# Mutating a nanobody against an ANTAR domain-containing protein

The target was an ANTAR domain-containing protein from Actinomycetes, possibly a single domain of it.

Target sequence: MGTSSELNGVLSERHVIAIAVGMLMQRCKLRRIDATRRLTQVATVSKVSMFDAASLLIDTHPRPLRPEYN

Starting nanobody, numbered sequentially along the chain: QVQLQESGGGLVQAGGSLRLSCTTSGRTSSIRVTSWFRQAPGEEREFVGAINSKSGRTYYADSVKGRFTISRDNAKNTFYLQMNSLKTEDTAVYYCAASGGGIDSSASAFDYWGQGTQVTVSS

Backbone model:
Amino acid sequence: MGTSSELNGVLSERHVIAIAVGMLMQRCKLRRIDATRRLTQVATVSKVSMFDAASLLIDTHPRPLRPEYN
Amino acid sequence: QVQLQESGGGLVQAGGSLRLSCTTSGRTSSIRVTSWFRQAPGEEREFVGAINSKSGRTYYADSVKGRFTISRDNAKNTFYLQMNSLKTEDTAVYYCAASGGGIDSSASAFDYWGQGTQVTVSS
Repeated sequence: MGTSSELNGVLSERHVIAIAVGMLMQRCKLRRIDATRRLTQVATVSKVSMFDAASLLIDTHPRPLRPEYN
Repeated sequence: QVQLQESGGGLVQAGGSLRLSCTTSGRTSSIRVTSWFRQAPGEEREFVGAINSKSGRTYYADSVKGRFTISRDNAKNTFYLQMNSLKTEDTAVYYCAASGGGIDSSASAFDYWGQGTQVTVSS
């Protein structure tokens, strides 16, 4: 049981994925569709969820600027 | 520079367990993520899992979730891959890798690699 927990988990995942896509757009000068495609390709190749691919990308990201969203 | 060396590979029966070690040396303060990859004969190198060097957060490929665990011993500059409930399809050369600045989790994002250690799971 954890319907409330499950819903909150989904919202958190969407935000993390959006952050990773934004990082790819900014760092790699990609349009949103291309950044989303790249993240999807990473998740597929690594055989992980989109959330895990996004989380790991954020973790490996050099820290150039200000705020982390979270 | 960073050097990585795997150890602990060997022959094990299906259902068994094995623990691999990856010892890091050199300029390890620049490492952001360490990971395990594996490569079976005739296959491309496949992501197994990773650990964030700062937070200790771990990530696993779907095929190993619940069976494999990555951990770290800071005192020994060593990362571990504990492999439980091994299957014959886990047979591969296992590599550890480290990233100091990559922007994704693919093999191309990893700057430093070990030489590999063979794991063979017999039925």

All structures and binding changes described here were computational predictions, not experimental observations.

## 1. Val33 to His

The first variant changed Val33 to His in CDR1 of the starting binder, which had no reliable pose from which to read contacts. Predicted affinity fell. The variant could not be placed reliably either, leaving the loss unexplained.

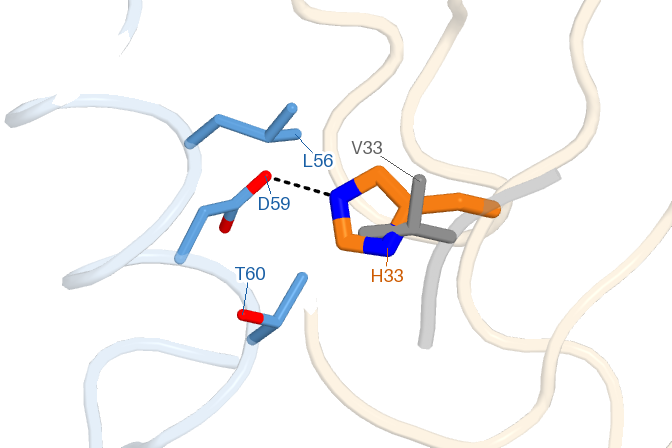
Val33 to His near target Leu56, Asp59 and Thr60, with the old side chain gray, the new one orange and target residues blue. Each close-up shows one of several predicted models, with close polar atoms joined by dashes; only those that persist from model to model count as bonds in the text.

## 2. Asn52 to Ser, Ile103 to Leu, Asp104 to Leu and Ser105 to Thr

One CDR2 mutation and three in CDR3 replaced residues whose contacts were unknown. The result was a predicted gain, and this variant became the running best.

A defined pose emerged. Binder Leu103 nestled against target Leu24, Arg38, Val42 and Leu57, and binder Leu104 against target Leu56 and Thr60. The binder's Ser52 hydrogen-bonded to target Asp59, and its Thr105 to target Ser46. Leucines probably suited this largely nonpolar surface, though no single mutation could be credited.

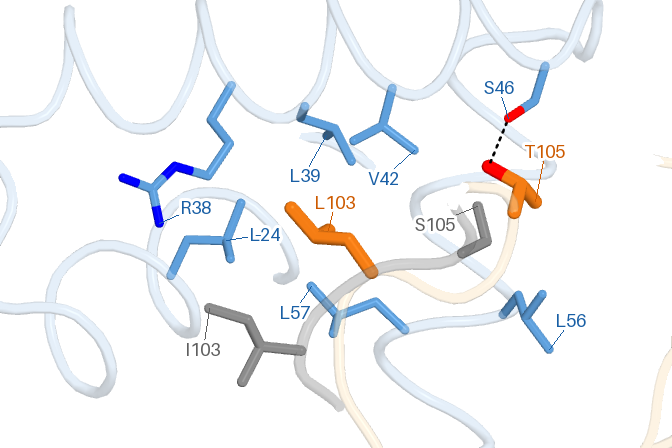
Ile103 to Leu and Ser105 to Thr near target Leu24, Val42, Ser46 and Leu57, with the old binder laid onto the new pose.

## 3. Gly102 to Gln

Binder Gly102, in CDR3, only grazed target Arg27, Leu57 and Thr60. Changing it to Gln brought a predicted loss. The pose became uncertain, perhaps because the loop needed glycine's small size or backbone freedom.

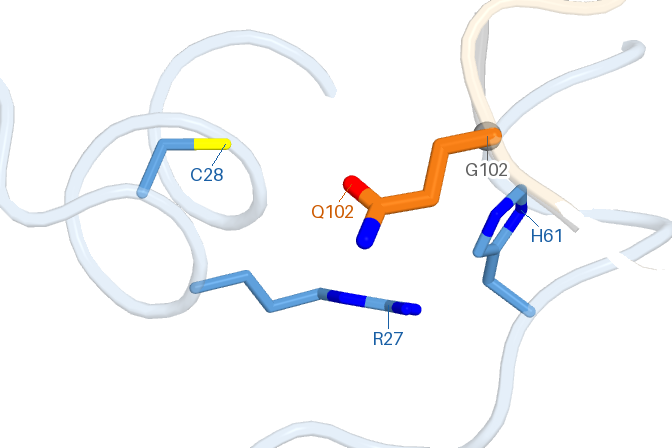
Gly102 to Gln beside target Arg27, Cys28 and His61.

## 4. Lys54 to Arg, Ser99 to Val and Thr105 to Ser

In the binder, CDR2's Lys54 brushed target Asp59 and His61, while in CDR3 Ser99 had no lasting contact and Thr105 bonded to target Ser46. With all three mutated, predicted affinity fell sharply. No dependable pose remained, and the mutations' effects could not be separated.

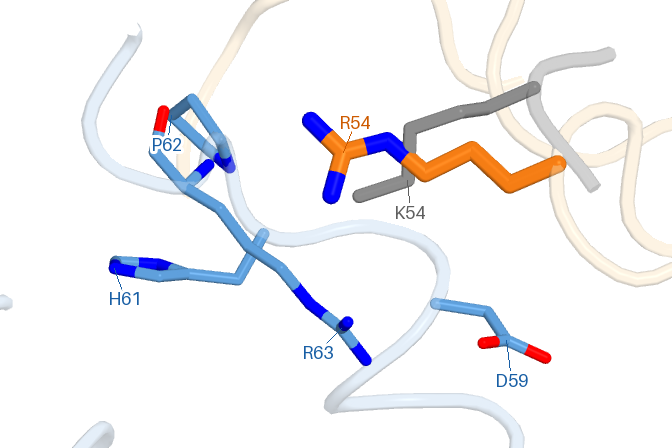
Lys54 to Arg near target Asp59, His61, Pro62 and Arg63.

## 5. Val33 to Tyr

Binder Val33, lightly touching target Leu56 and Thr60, became Tyr. A large predicted loss followed. The binder no longer settled convincingly, suggesting too little room for a ring, which would also fit the earlier His result.

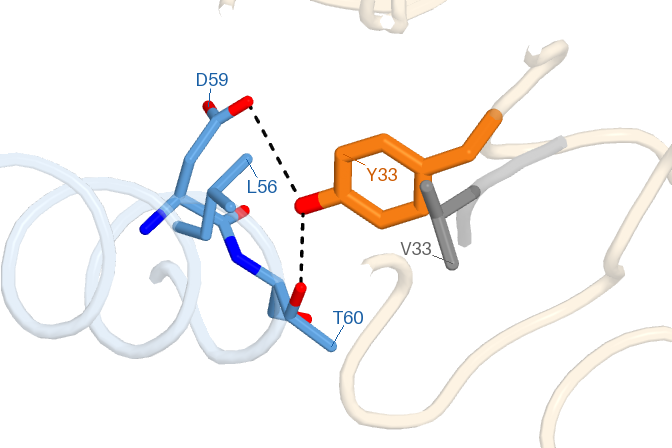
Val33 to Tyr beside target Leu56, Asp59 and Thr60.

## 6. Lys54 to Arg, Ser99 to Gly and Gly101 to Lys

These binder residues were peripheral: Lys54 skimmed target Asp59 and His61, Gly101 in CDR3 skimmed target Arg27 and Thr60, and Ser99 had no regular partner. Predicted affinity rose, and all three mutations were kept.

Binder Arg54 hydrogen-bonded to the backbone of target Asp59, despite the nearby positive charge of target Arg63. The binder's Gly99 and Lys101 made no persistent contact, but its Leu103 now also reached target Leu39. A subtle reshaping of CDR3 may have contributed.

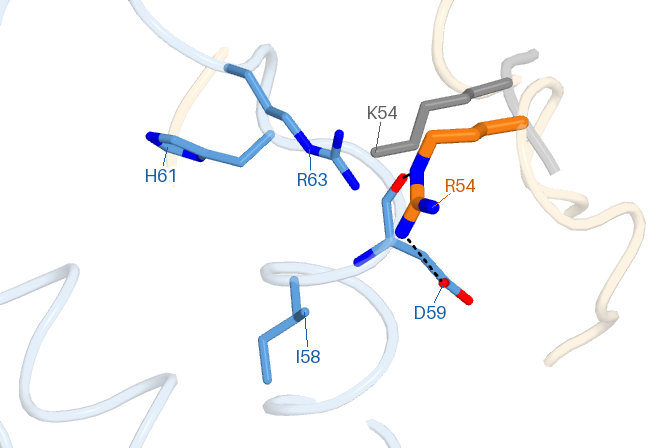
Lys54 to Arg near target Ile58, Asp59, His61 and Arg63.

## 7. Phe110 to Tyr

This mutation added a hydroxyl to binder Phe110, a CDR3 residue without sustained target contact. It produced a large predicted gain and joined the running best. Tyr110 did not engage the target either, and binder Tyr59 stopped resting on target Asp52, so the contacts did not explain the gain.

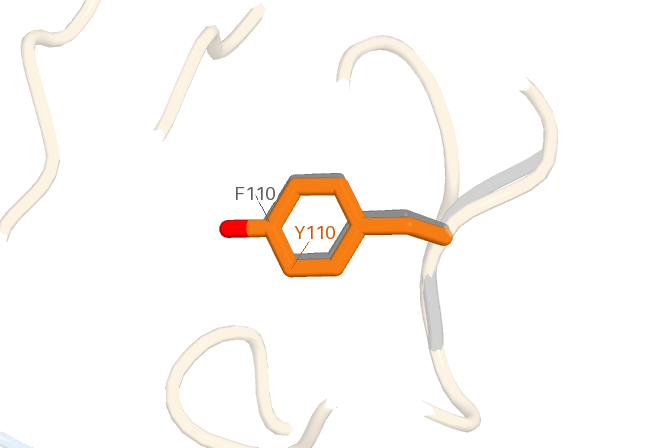
Phe110 to Tyr, with no target residue close enough to draw.

## 8. Arg32 to Asn

In CDR1, binder Arg32 made only glancing contact with target Thr60 and Pro62. With Asn there, predicted affinity rose, and the mutation was carried forward. Asn32 hydrogen-bonded to the backbone of target Thr60, and the backbone of binder Gly102 gained a bond to target His61. The short, neutral amide probably fitted this spot more easily than a long, charged side chain.

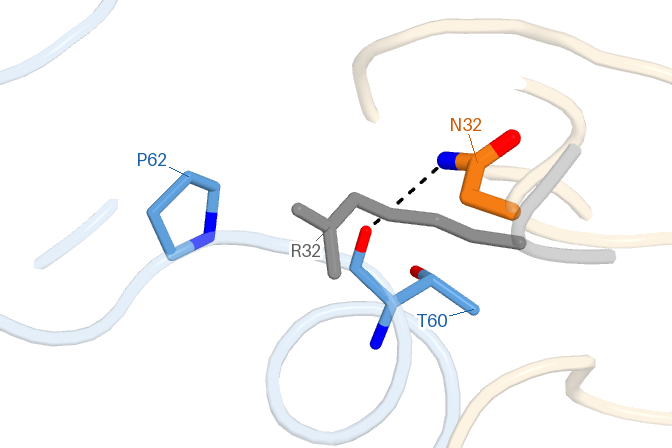
Arg32 to Asn beside target Thr60 and Pro62.

## 9. Leu104 to Arg

Binder Leu104 lay against target Leu56, Thr60 and His61 before its mutation to Arg. Predicted affinity fell steeply. No reliable pose was found, plausibly because a charge was costly to bury where leucine had packed.

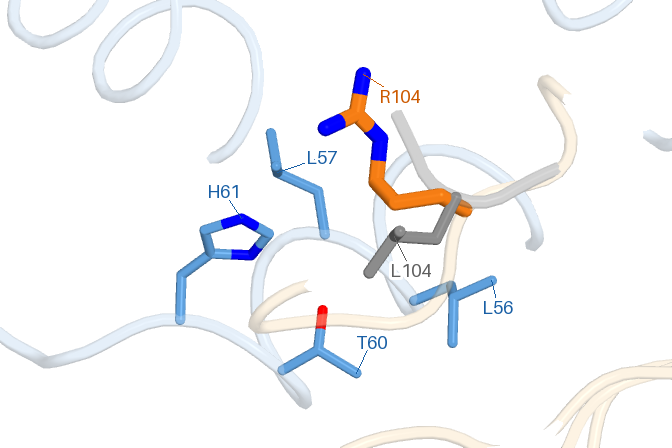
Leu104 to Arg laid onto the earlier pose, near target Leu56, Leu57, Thr60 and His61.

## 10. Thr105 to Ser

Binder Thr105 hydrogen-bonded to target Ser46 and leaned on target Val48. Removing its methyl group by mutation to Ser caused a large predicted loss.

Ser105 kept the hydrogen bonding but lost the Val48 contact, and new packing of binder Ser106 against target Val42 did not compensate. The methyl therefore seemed important, for packing or for loop shape. This mutation may also have contributed to the loss in variant 4.

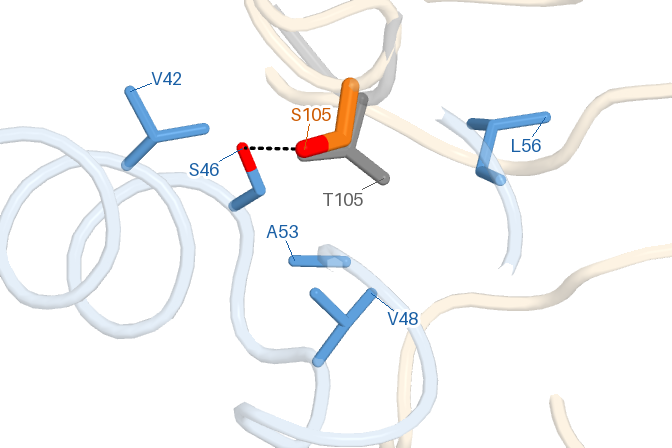
Thr105 to Ser among target Val42, Ser46 and Val48.

## 11. Ser52 to Gly

Mutation to Gly removed the side chain of binder Ser52, which hydrogen-bonded to target Asp59. Predicted affinity was essentially unchanged, and the running best kept Ser. Gly52 hardly reached Asp59, while binder Asn32 gained packing against target Thr60. The serine's bond appeared dispensable, perhaps because other CDR2 residues also held Asp59.

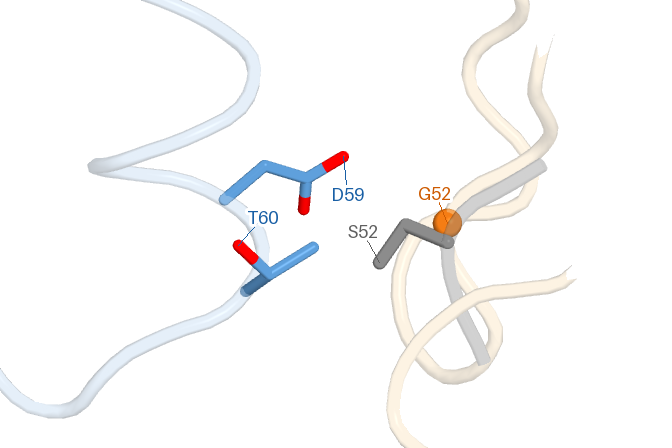
Ser52 to Gly beside target Asp59 and Thr60.

## 12. Asn32 to His, Ser55 to Gly and Leu103 to Gln

The binder's Asn32 bonded to the backbone of target Thr60, its Ser55 in CDR2 bonded to target Asp59, and its Leu103 sat among target Leu24, Arg38, Leu39, Val42 and Leu57. Replacing all three gave a large predicted loss. The pose was unresolved. A polar amide in the hydrophobic patch was one likely cause, though lost hydrogen bonds could also have mattered.

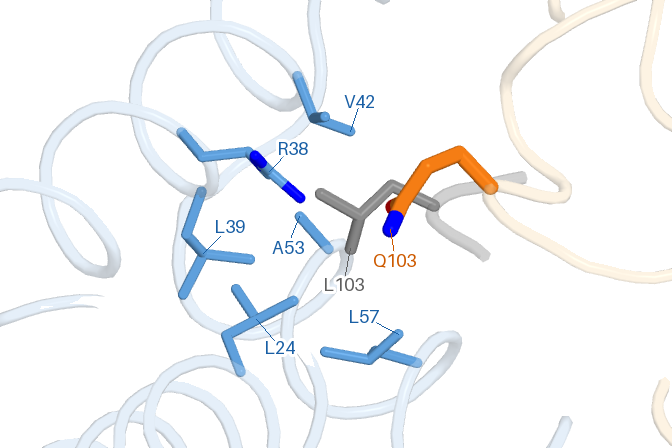
Leu103 to Gln among target Leu24, Arg38, Leu39, Val42 and Leu57.

## 13. Val33 to Thr, Arg57 to Tyr and Leu103 to Arg

In the running best, Val33 rested on target Thr60, Arg57 in CDR2 brushed target Phe51, Ser55 and Asp59, and Leu103 occupied the hydrophobic patch. Predicted affinity fell a long way in this variant, which could not be positioned with confidence. Placing a positive charge among nonpolar residues and near target Arg38 was probably unfavorable, but that mutation was not tested alone.

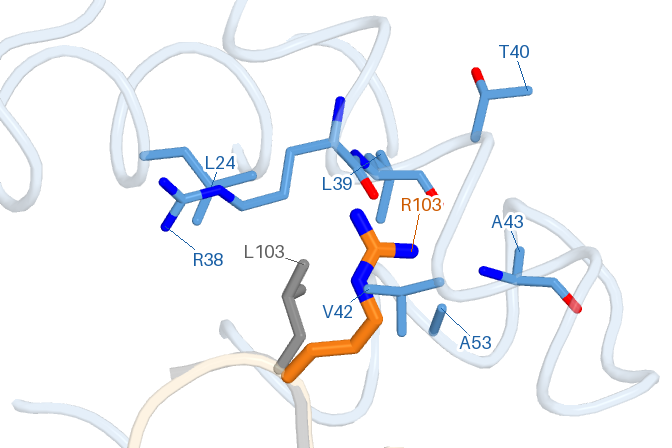
Leu103 to Arg laid onto the earlier pose, near target Leu24, Arg38, Leu39 and Val42.

## 14. Ser52 to Asn

Binder Ser52, hydrogen-bonded to target Asp59, was returned to the original Asn. The outcome was a predicted loss. Asn52 pressed against Asp59 and bonded to both its side chain and backbone, but binder Asn32 lost its bond to target Thr60. Since Gly had been tolerated, the larger residue may have nudged the neighboring loop out of position.

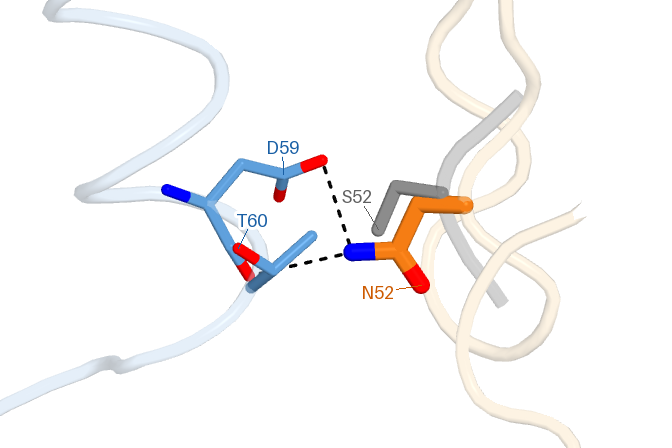
Ser52 to Asn beside target Asp59 and Thr60.

## 15. Arg54 to Ser, Leu103 to Ile and Thr105 to Ser

Binder Arg54 by now formed a salt bridge with target Asp59 and bonded to the target backbone at Ile58 and Asp59. The binder's Leu103 covered the hydrophobic patch, and its Thr105 met target Ser46 and Val48. Together, the three mutations led to a large predicted loss.

The pose shifted. Binder Ser54 retained only the bond to the Asp59 backbone, Ile103 packed only against target Leu24, and Ser105 again missed Val48. Thr105 to Ser had been costly alone, so the role of the others remained uncertain.

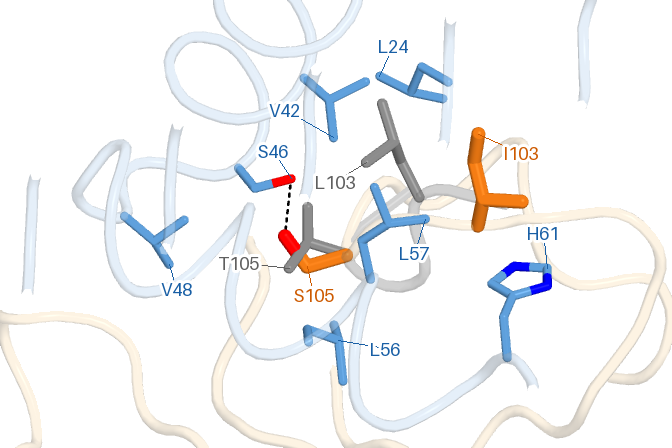
Leu103 to Ile and Thr105 to Ser near target Leu24, Val42, Ser46 and Val48.

## 16. Arg54 to Ala

Binder Arg54, with its salt bridge to target Asp59 and bonds to the target backbone, was shortened to Ala. Predicted affinity held roughly level, and Arg was retained. Ala54 scarcely touched Asp59. Arginine's bonds may have been offset by the cost of shedding water and by repulsion from target Arg63.

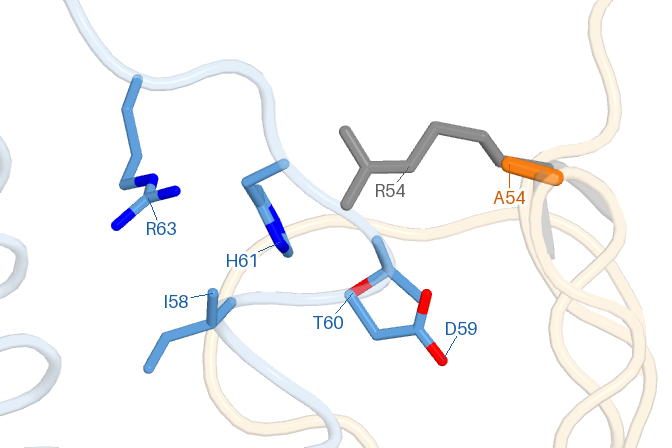
Arg54 to Ala near target Ile58, Asp59 and Arg63.

## The overall best and what the target favored

Variant 8, which also carried the mutations of variants 2, 6 and 7, was the overall best, with a confidently modelled interface and a large predicted gain over the start.

Final sequence: QVQLQESGGGLVQAGGSLRLSCTTSGRTSSINVTSWFRQAPGEEREFVGAISSRSGRTYYADSVKGRFTISRDNAKNTFYLQMNSLKTEDTAVYYCAAGGKGLLTSASAYDYWGQGTQVTVSS

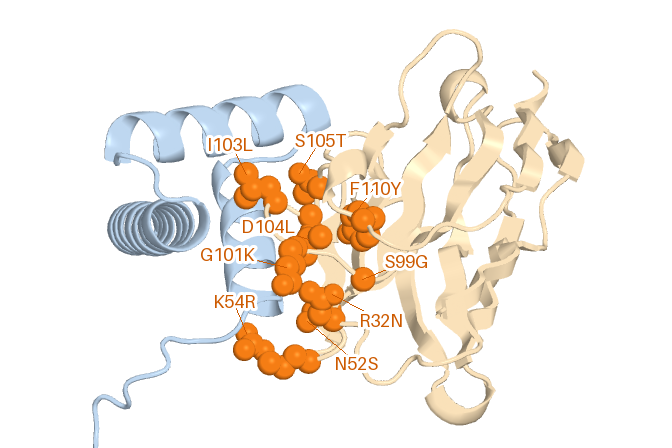
The final complex, with the target pale blue, the binder pale orange and side chains that differ from the start as orange spheres.

The predictions favored a CDR3 with closely fitted nonpolar contacts: binder Leu103 in the patch of target Leu24, Arg38, Leu39, Val42 and Leu57, and binder Leu104 against target Leu56, Thr60 and His61. At binder position 105 they favored Thr, which combined hydrogen bonding to target Ser46 with packing on target Val48. They also preferred Gly at 102 and, for unexplained reasons, Tyr at 110.

Around target Asp59 and Thr60, the preferred binder residues were compact: Asn32, Val33 and Ser or Gly at 52. Binder Arg54, Ser55 and Tyr59 also bonded to Asp59, although Ala served about as well at 54. The binder's Phe47, Ala50, Asp62 and Lys65 met target Val48, Leu56, Lys47 and Asp52, respectively, but were never varied.

In the binder, the predictions argued against rings at 33, Asn at 52, Gln at 102, Arg at 104 and Ser at 105. Replacing Leu103 also looked unfavorable, though that evidence came only from combined mutations.